# A minibinder against a Clostridium macro domain

A leucine on a surface helix of the target, a macro domain-containing protein from Clostridium, lay where the first and fourth helices of a 77-residue minibinder converged. Beside it was an isoleucine, and farther along the helix came a pair of glutamates.

Target sequence: MELIEKKMNLFEVDDKYYLAHCISADCTTDSRSMGRGIVVEFNKRFDMKNKIREFYGKTTVKIGDVALIGRVFNLITKGKYYGKPTYLSFSIMLEELKSQVVENNIKYLAIPKIGCGLDRLSWGRVREMIKETFQDVDIKILVCSL

Starting binder: SRRERYRKRRERLRRVAKRFYDEEQQRQIDAAFEQYQKFAENGQEEAGEQYVRRALGRFVSEADLQALIDFFSSPNQ

Folding the sequences together gives this model.
Amino acid sequence: MELIEKKMNLFEVDDKYYLAHCISADCTTDSRSMGRGIVVEFNKRFDMKNKIREFYGKTTVKIGDVALIGRVFNLITKGKYYGKPTYLSFSIMLEELKSQVVENNIKYLAIPKIGCGLDRLSWGRVREMIKETFQDVDIKILVCSL
Amino acid sequence: SRRERYRKRRERLRRVAKRFYDEEQQRQIDAAFEQYQKFAENGQEEAGEQYVRRALGRFVSEADLQALIDFFSSPNQ
């Protein structure tokens, strides 16, 4: 795997890149979910909140799940929109993301500094967790920040 | 199959637990979810969850317990 960090707009990457963002398990049950941070842009551009609701239907959304919709990975890292992930819950999610990346033969993934900002995890630690989890995967991971 | 899904989940759980817990704690986590599987296979999922919380609650936070249980009990993972 290769991980590159660039100062650039995530939504301006080449269309070959799959995208990812972190959301909460209450994304289908609480109207206040997905209301702050980069998830707002994902919803504006991809109608993501409605698409997630359609994807899950009546199925309970659980911490650690990953929902691939189009080219967007929706990463379930916490229970409530106002909560925070733990490094353990994030690690569980990363293992599921890896499994789906391999299963779908995905070679290009562009992400923000997931788990950071509002979610308050350390980027340095999250970056090392990503490197460890994906070390045996043939993938290019582009980390976009502004 | 259900047994194959549980076996894969235990393998993934071991990889995750290795990052956060020492070898004795890793054994306790693995044993707790082995017992959970027995409860779940007998239709006793709620009792299995209670067992895991009692077995691991001394060193696993409630938030992390919920994440581990969610992962292991998911019908779709």

All structures and binding changes described here came from computation, and none was observed in an experiment.

At the start, binder residues Val16, Phe20, Asp64 and Leu68 surrounded that leucine, Leu88. Arginines on binder helix 1 paired with target Glu95, Glu96 and Glu132, while helix 4 reached the target loop carrying Lys62 and Ile63. Each step applied changes to the best design so far.

## The main helices and the residues between them

Step 1 introduced R15Y/L68Y/S73Y. Binder Arg15 had formed a salt bridge with target Glu95, Leu68 had rested against target Leu88, and Ser73 had hydrogen-bonded to target Lys62. The combination was predicted to be very harmful and was dropped. The binder could no longer be placed reliably. The bulky rings may have crowded the interface, but none could be blamed individually.

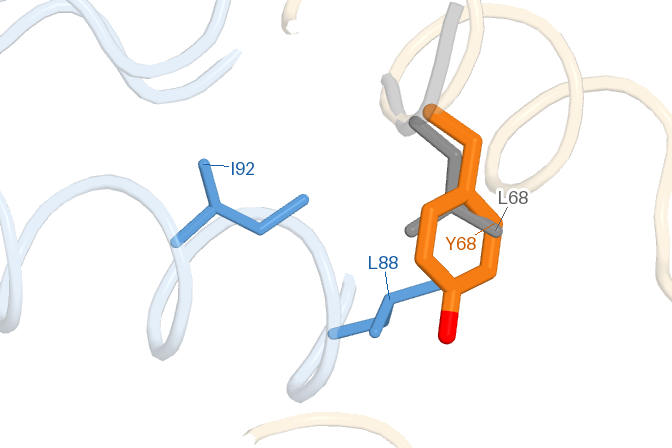
L68Y near target Leu88 and Ile92, with the old side chain in gray, the new one in orange and target residues in blue. Here and below, any dashes link polar atoms that lie close in one sampled model; the text counts only contacts that most of the models share.

Step 2, D30M/E45P, replaced acidic residues on binder helices 2 and 3, neither in lasting contact with the target. Predicted affinity was essentially unchanged, and the starting design stayed. The methionine and proline made no stable contacts either, probably explaining the lack of effect.

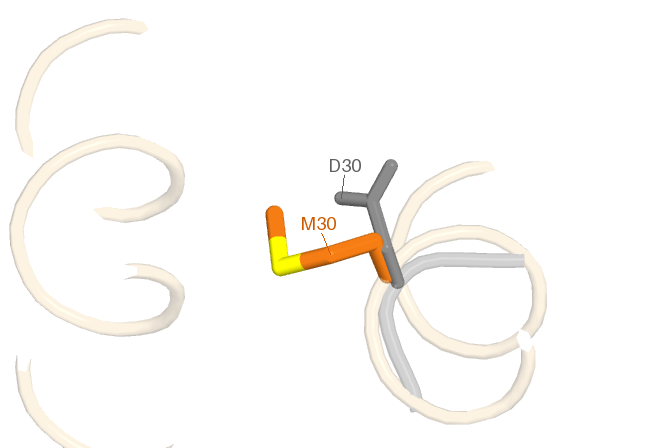
D30M, with no target residue near enough to be drawn.

In step 3, F20S/Y21F altered the end of helix 1 and the following loop. Binder Phe20 had lain against target Tyr87, Leu88 and Ser91, while Tyr21 only grazed Leu88. The pair was expected to hurt and was not kept. Ser20 touched Leu88 and hydrogen-bonded to its backbone, and Phe21 settled against the same leucine, but position 20 no longer reached Tyr87 or Ser91. Losing that ring's broad nonpolar surface was a plausible cause, although neither change was tested alone.

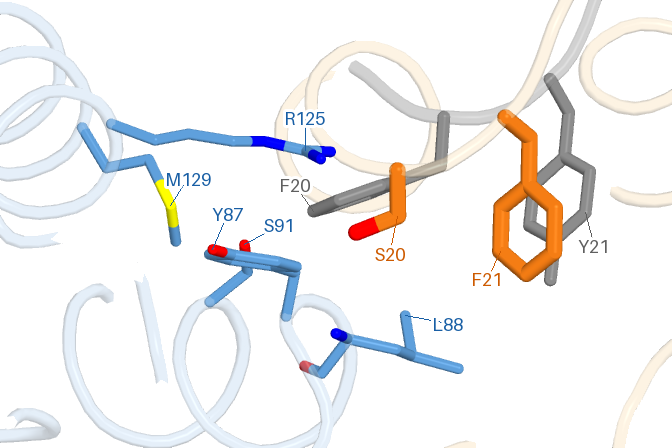
F20S/Y21F with target Tyr87, Leu88, Ser91, Arg125 and Met129.

Step 4 made D22T/F71H. Binder Asp22 sat in a loop without a regular target partner, and Phe71 on helix 4 leaned on target Ile92. Predicted affinity was higher, making this the best design so far. His71 still met Ile92. Nearby, binder Asp70 gained packing against target Ile63, and binder Ser74 touched target Lys62 and hydrogen-bonded to target Asp65. The smaller, more polar ring may have let helix 4 sit closer to those residues.

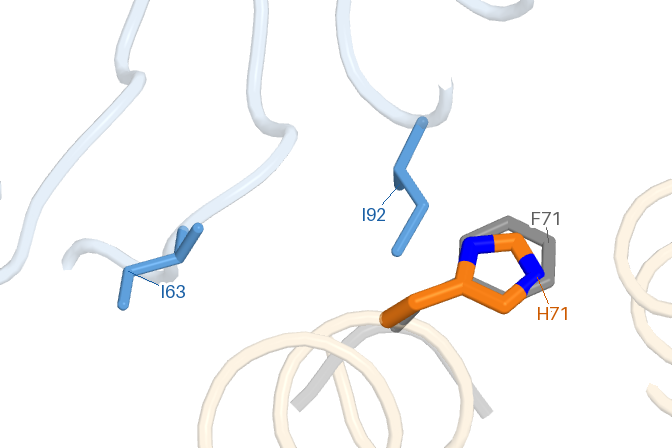
F71H beside target Ile63 and Ile92.

## Helix 1 along the target helix

Step 5 tried F20W alone, enlarging the binder ring that covered target Tyr87, Leu88 and Ser91. This was computed to be strongly unfavorable, so phenylalanine stayed. Trp20 still touched Tyr87 and Leu88, hydrogen-bonded to Ser91 and extended to target Arg125 and Met129, yet binder Ser74 lost its hold on target Lys62 and Asp65. The larger ring perhaps shifted the binder at the expense of the far end of the interface.

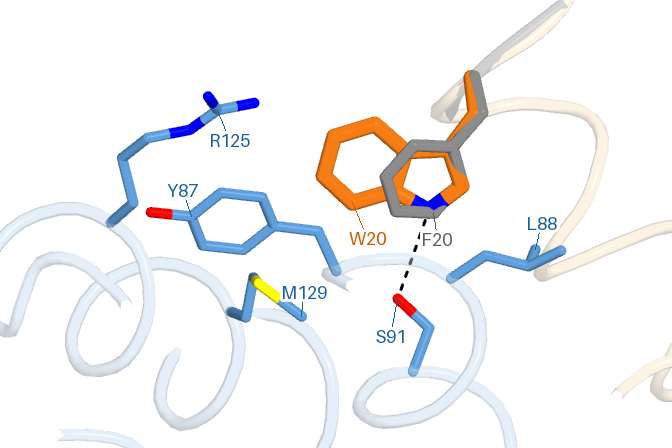
F20W among target Tyr87, Leu88, Ser91, Arg125 and Met129.

Step 6 combined R12Q/H71F. Binder Arg12 had stretched along target Glu95 and Glu96, forming a salt bridge with the latter and a hydrogen bond with target Ser99; binder His71 had touched target Ile92. Predicted affinity was lower, and the variant was set aside. Gln12 retained only the Ser99 bond, while binder Arg9 paired with Glu96. Phe71 met Ile92, but binder Asp70 lost both its packing and its backbone hydrogen bond at target Ile63, which may have accounted for the decline.

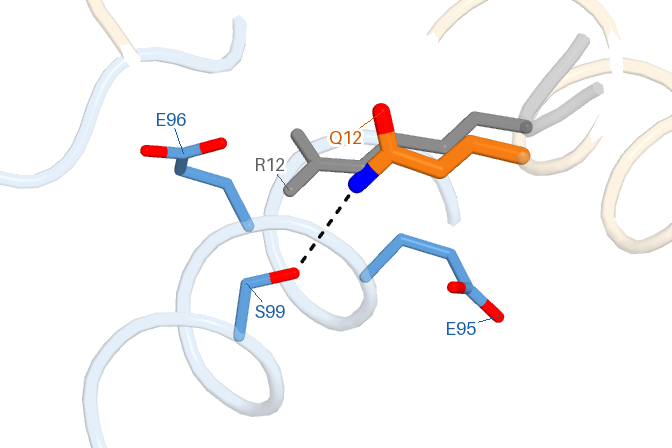
R12Q facing target Glu95, Glu96 and Ser99.

Step 7, V16Y, replaced a binder valine nestled among target Leu88, Ser91 and Ile92. The change was expected to hurt badly and was discarded. Tyr16 contacted Leu88, Ile92 and target Glu95 but not Ser91, and binder Arg12 no longer lay against Glu95. The space between the helices probably suited a compact side chain better than a long aromatic one.

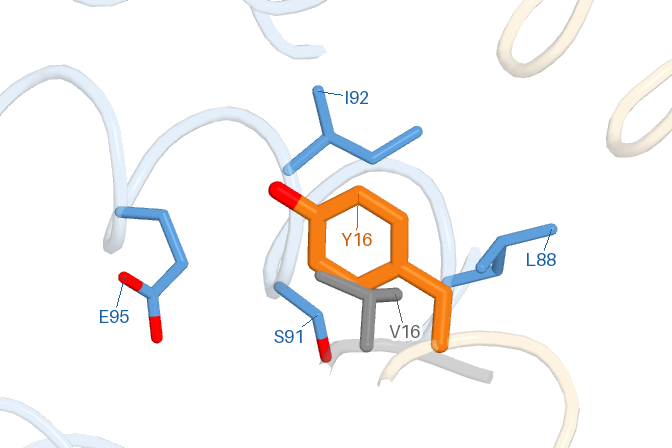
V16Y with target Leu88, Ser91, Ile92 and Glu95.

Step 8 made R12Q by itself, again removing the arginine that engaged target Glu95, Glu96 and Ser99. It was predicted to be helpful and was carried forward. Gln12 rested on Glu95 and hydrogen-bonded to Glu96, while binder Lys8 took over the Glu96 salt bridge and the Ser99 bond, and binder Arg15 added packing against Glu95. The shorter, neutral amide apparently made room for its charged neighbors. The comparison also pointed to H71F as the liability in step 6.

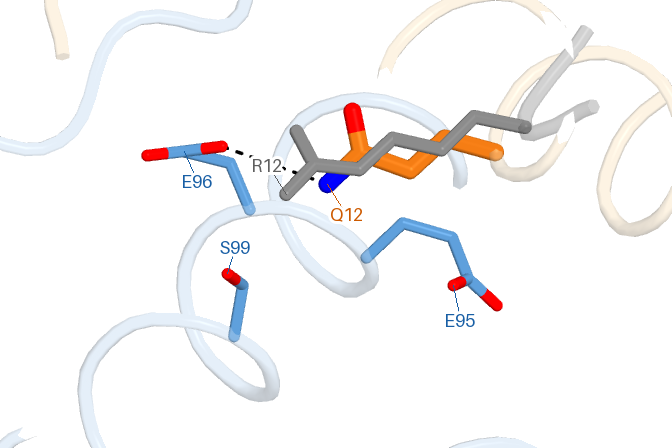
R12Q and the target residues Glu95, Glu96 and Ser99.

## Helix 4 and the periphery

Step 9 paired D30L/S73A. Binder Asp30 had no persistent target contact, and Ser73 only brushed target Lys62. Predicted affinity was much lower, and the pair was dropped. Neither new residue held a target contact, while binder Lys8 and Gln12 lost their bonds to target Glu96. The contacts at the changed positions did not explain so large an effect.

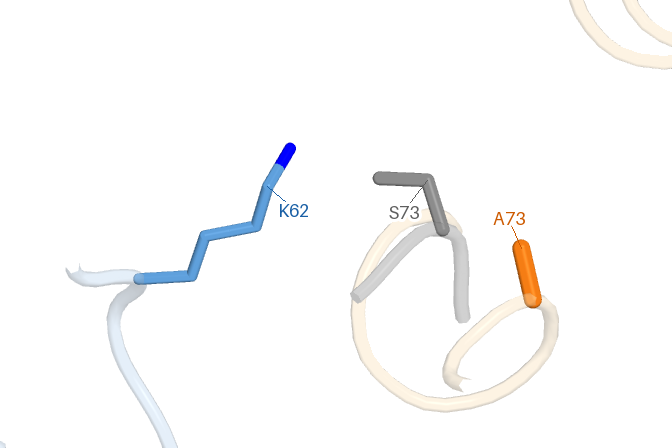
S73A beside target Lys62.

Step 10 brought E11A/Q66D/P75V. Binder Glu11 and Gln66 had no consistent target partners, and Pro75 lightly touched target Thr59. The set was computed to be favorable and became the best design so far. Of the new residues, only Asp66 reached the target, skimming Ile63. Elsewhere, binder Arg9 paired with target Glu96, binder Ala67 met Ile63, and binder Ser73 hydrogen-bonded to target Lys62, although a few other contacts lapsed. The benefit seemed indirect and could not be assigned to one change.

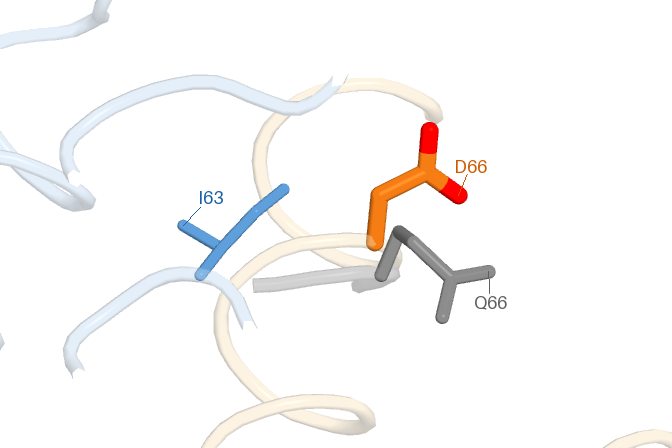
Q66D near target Ile63.

In step 11, D64L replaced a binder aspartate that hydrogen-bonded to target Thr86 and lay against both Thr86 and Leu88. The change was predicted to be severely harmful, and aspartate was retained. No dependable bound arrangement emerged. A bulkier, wholly nonpolar side chain may have fitted poorly beside the threonine's hydroxyl.

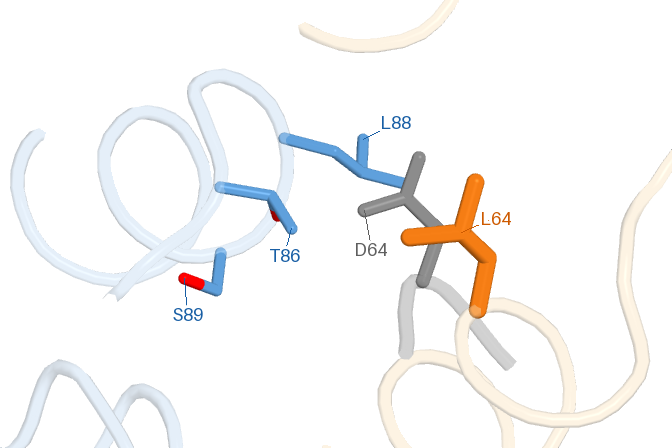
D64L with target Thr86, Leu88 and Ser89.

Step 12 made V60A/S73A. Val60, in a binder loop, had no lasting target contact, and Ser73 was by then hydrogen-bonded to target Lys62. Together they were expected to help, and both were kept. Ala73 sat against Lys62, whose hydrocarbon stem can accommodate a methyl group, and binder Tyr21 gained contact with target Leu88. Since S73A also appeared in step 9, that earlier loss probably reflected D30L or the different background.

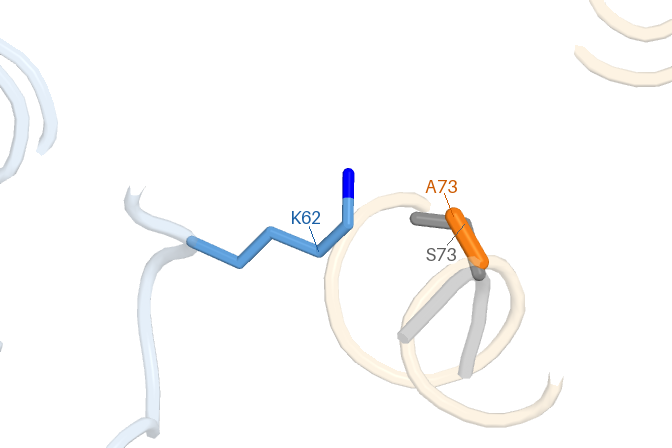
S73A and the target's Lys62.

Step 13, D64S, shortened the binder residue that bonded to target Thr86 and touched Leu88. It was predicted to be harmless but offered no gain, so Asp64 stayed. Ser64 made only glancing contact with Leu88, and binder Tyr21 came off that leucine. The Thr86 bond thus looked dispensable, suggesting that the trouble in step 11 was leucine's size or greasiness.

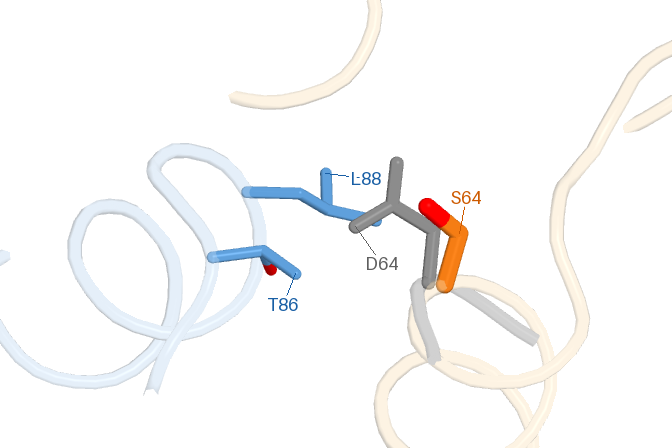
D64S next to target Thr86 and Leu88.

## The charged flanks and the nonpolar center

Step 14 combined K8M/R19K/L68Y. Binder Lys8 had bonded to target Glu96 and Ser99, binder Arg19 to target Ser91, Glu95 and Glu132, and binder Leu68 had touched target Leu88. The result was computed to be highly unfavorable and was abandoned. Met8 scarcely reached Ser99, Lys19 held only a hydrogen bond to target Thr133, and Tyr68 spread over Leu88 and Ile92. The lost salt bridges were a likely cost, though the tyrosine, also present in step 1, may have contributed.

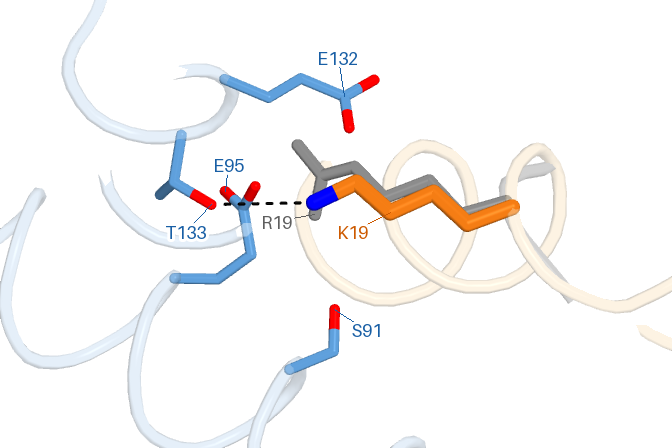
R19K with target Ser91, Glu95, Glu132 and Thr133.

Step 15 tested D70S. Binder Asp70 had rested against target Lys62 and Ile63 and hydrogen-bonded to the Ile63 backbone. Predicted affinity was far lower, so the aspartate remained. Ser70 preserved the backbone bond but lost the packing, and binder Ala73 parted from Lys62. Aspartate's extra bulk, and perhaps its negative charge near the lysine, seemed to matter beyond the hydrogen bond.

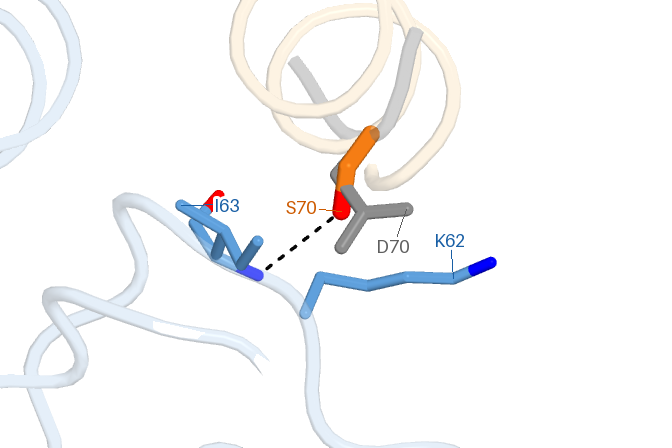
D70S beside target Lys62 and Ile63.

Step 16 introduced F20L/D64F/A67E. Binder Phe20 had covered target Tyr87, Leu88 and Ser91, binder Asp64 had engaged target Thr86 and Leu88, and binder Ala67 had touched target Ser89. The trio was expected to hurt greatly and was not adopted. The complex was too uncertain for contacts to be read. Nonpolar bulk at position 64 echoed step 11, but either of the other changes could also have been responsible.

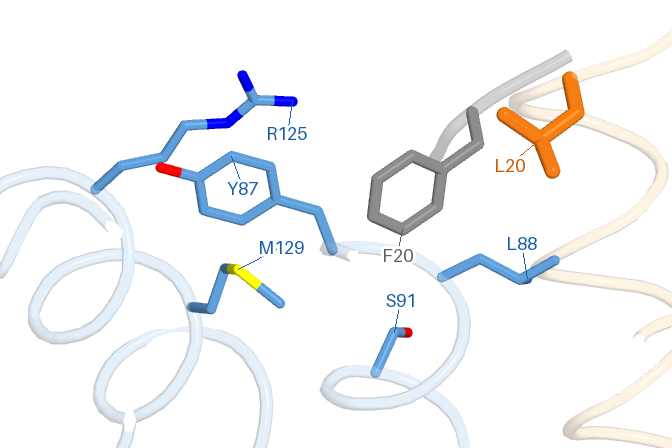
F20L among target Tyr87, Leu88, Ser91, Arg125 and Met129.

## The whole interface

The best design overall came from step 12 and carried E11A/R12Q/D22T/V60A/Q66D/F71H/S73A/P75V. Its predicted affinity was much higher than that of the starting binder, and its interface was modelled with confidence.

Final binder: SRRERYRKRRAQLRRVAKRFYTEEQQRQIDAAFEQYQKFAENGQEEAGEQYVRRALGRFASEADLDALIDHFASVNQ

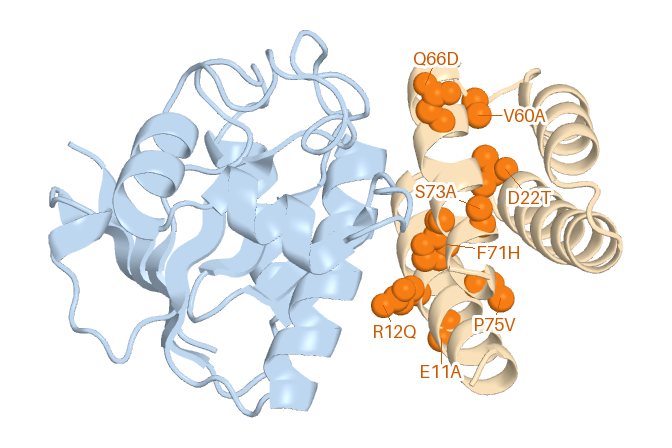
The final complex, with the target in pale blue, the binder in pale orange and side chains that differ from the start as orange spheres.

The predictions favored a closely fitted center over target Leu88 and Ile92: on the binder, compact Val16, phenylalanine at 20, Leu68, and histidine rather than phenylalanine at 71. Opposite target Glu95, Glu96 and Glu132, they favored positive side chains at binder positions 8, 9, 15 and 19 around a neutral Gln12. At the target's Lys62 and Ile63 loop, they preferred binder Asp70 to serine and accepted alanine at 73. Binder position 64 was best left small and polar, as aspartate or serine. The changes to avoid, by these predictions, were larger rings at 16 or 20, greasy bulk at 64 and trimming Asp70. Tyrosine at 68 and removal of the salt bridges at 8 and 19 also looked risky, though they were tested only in combination.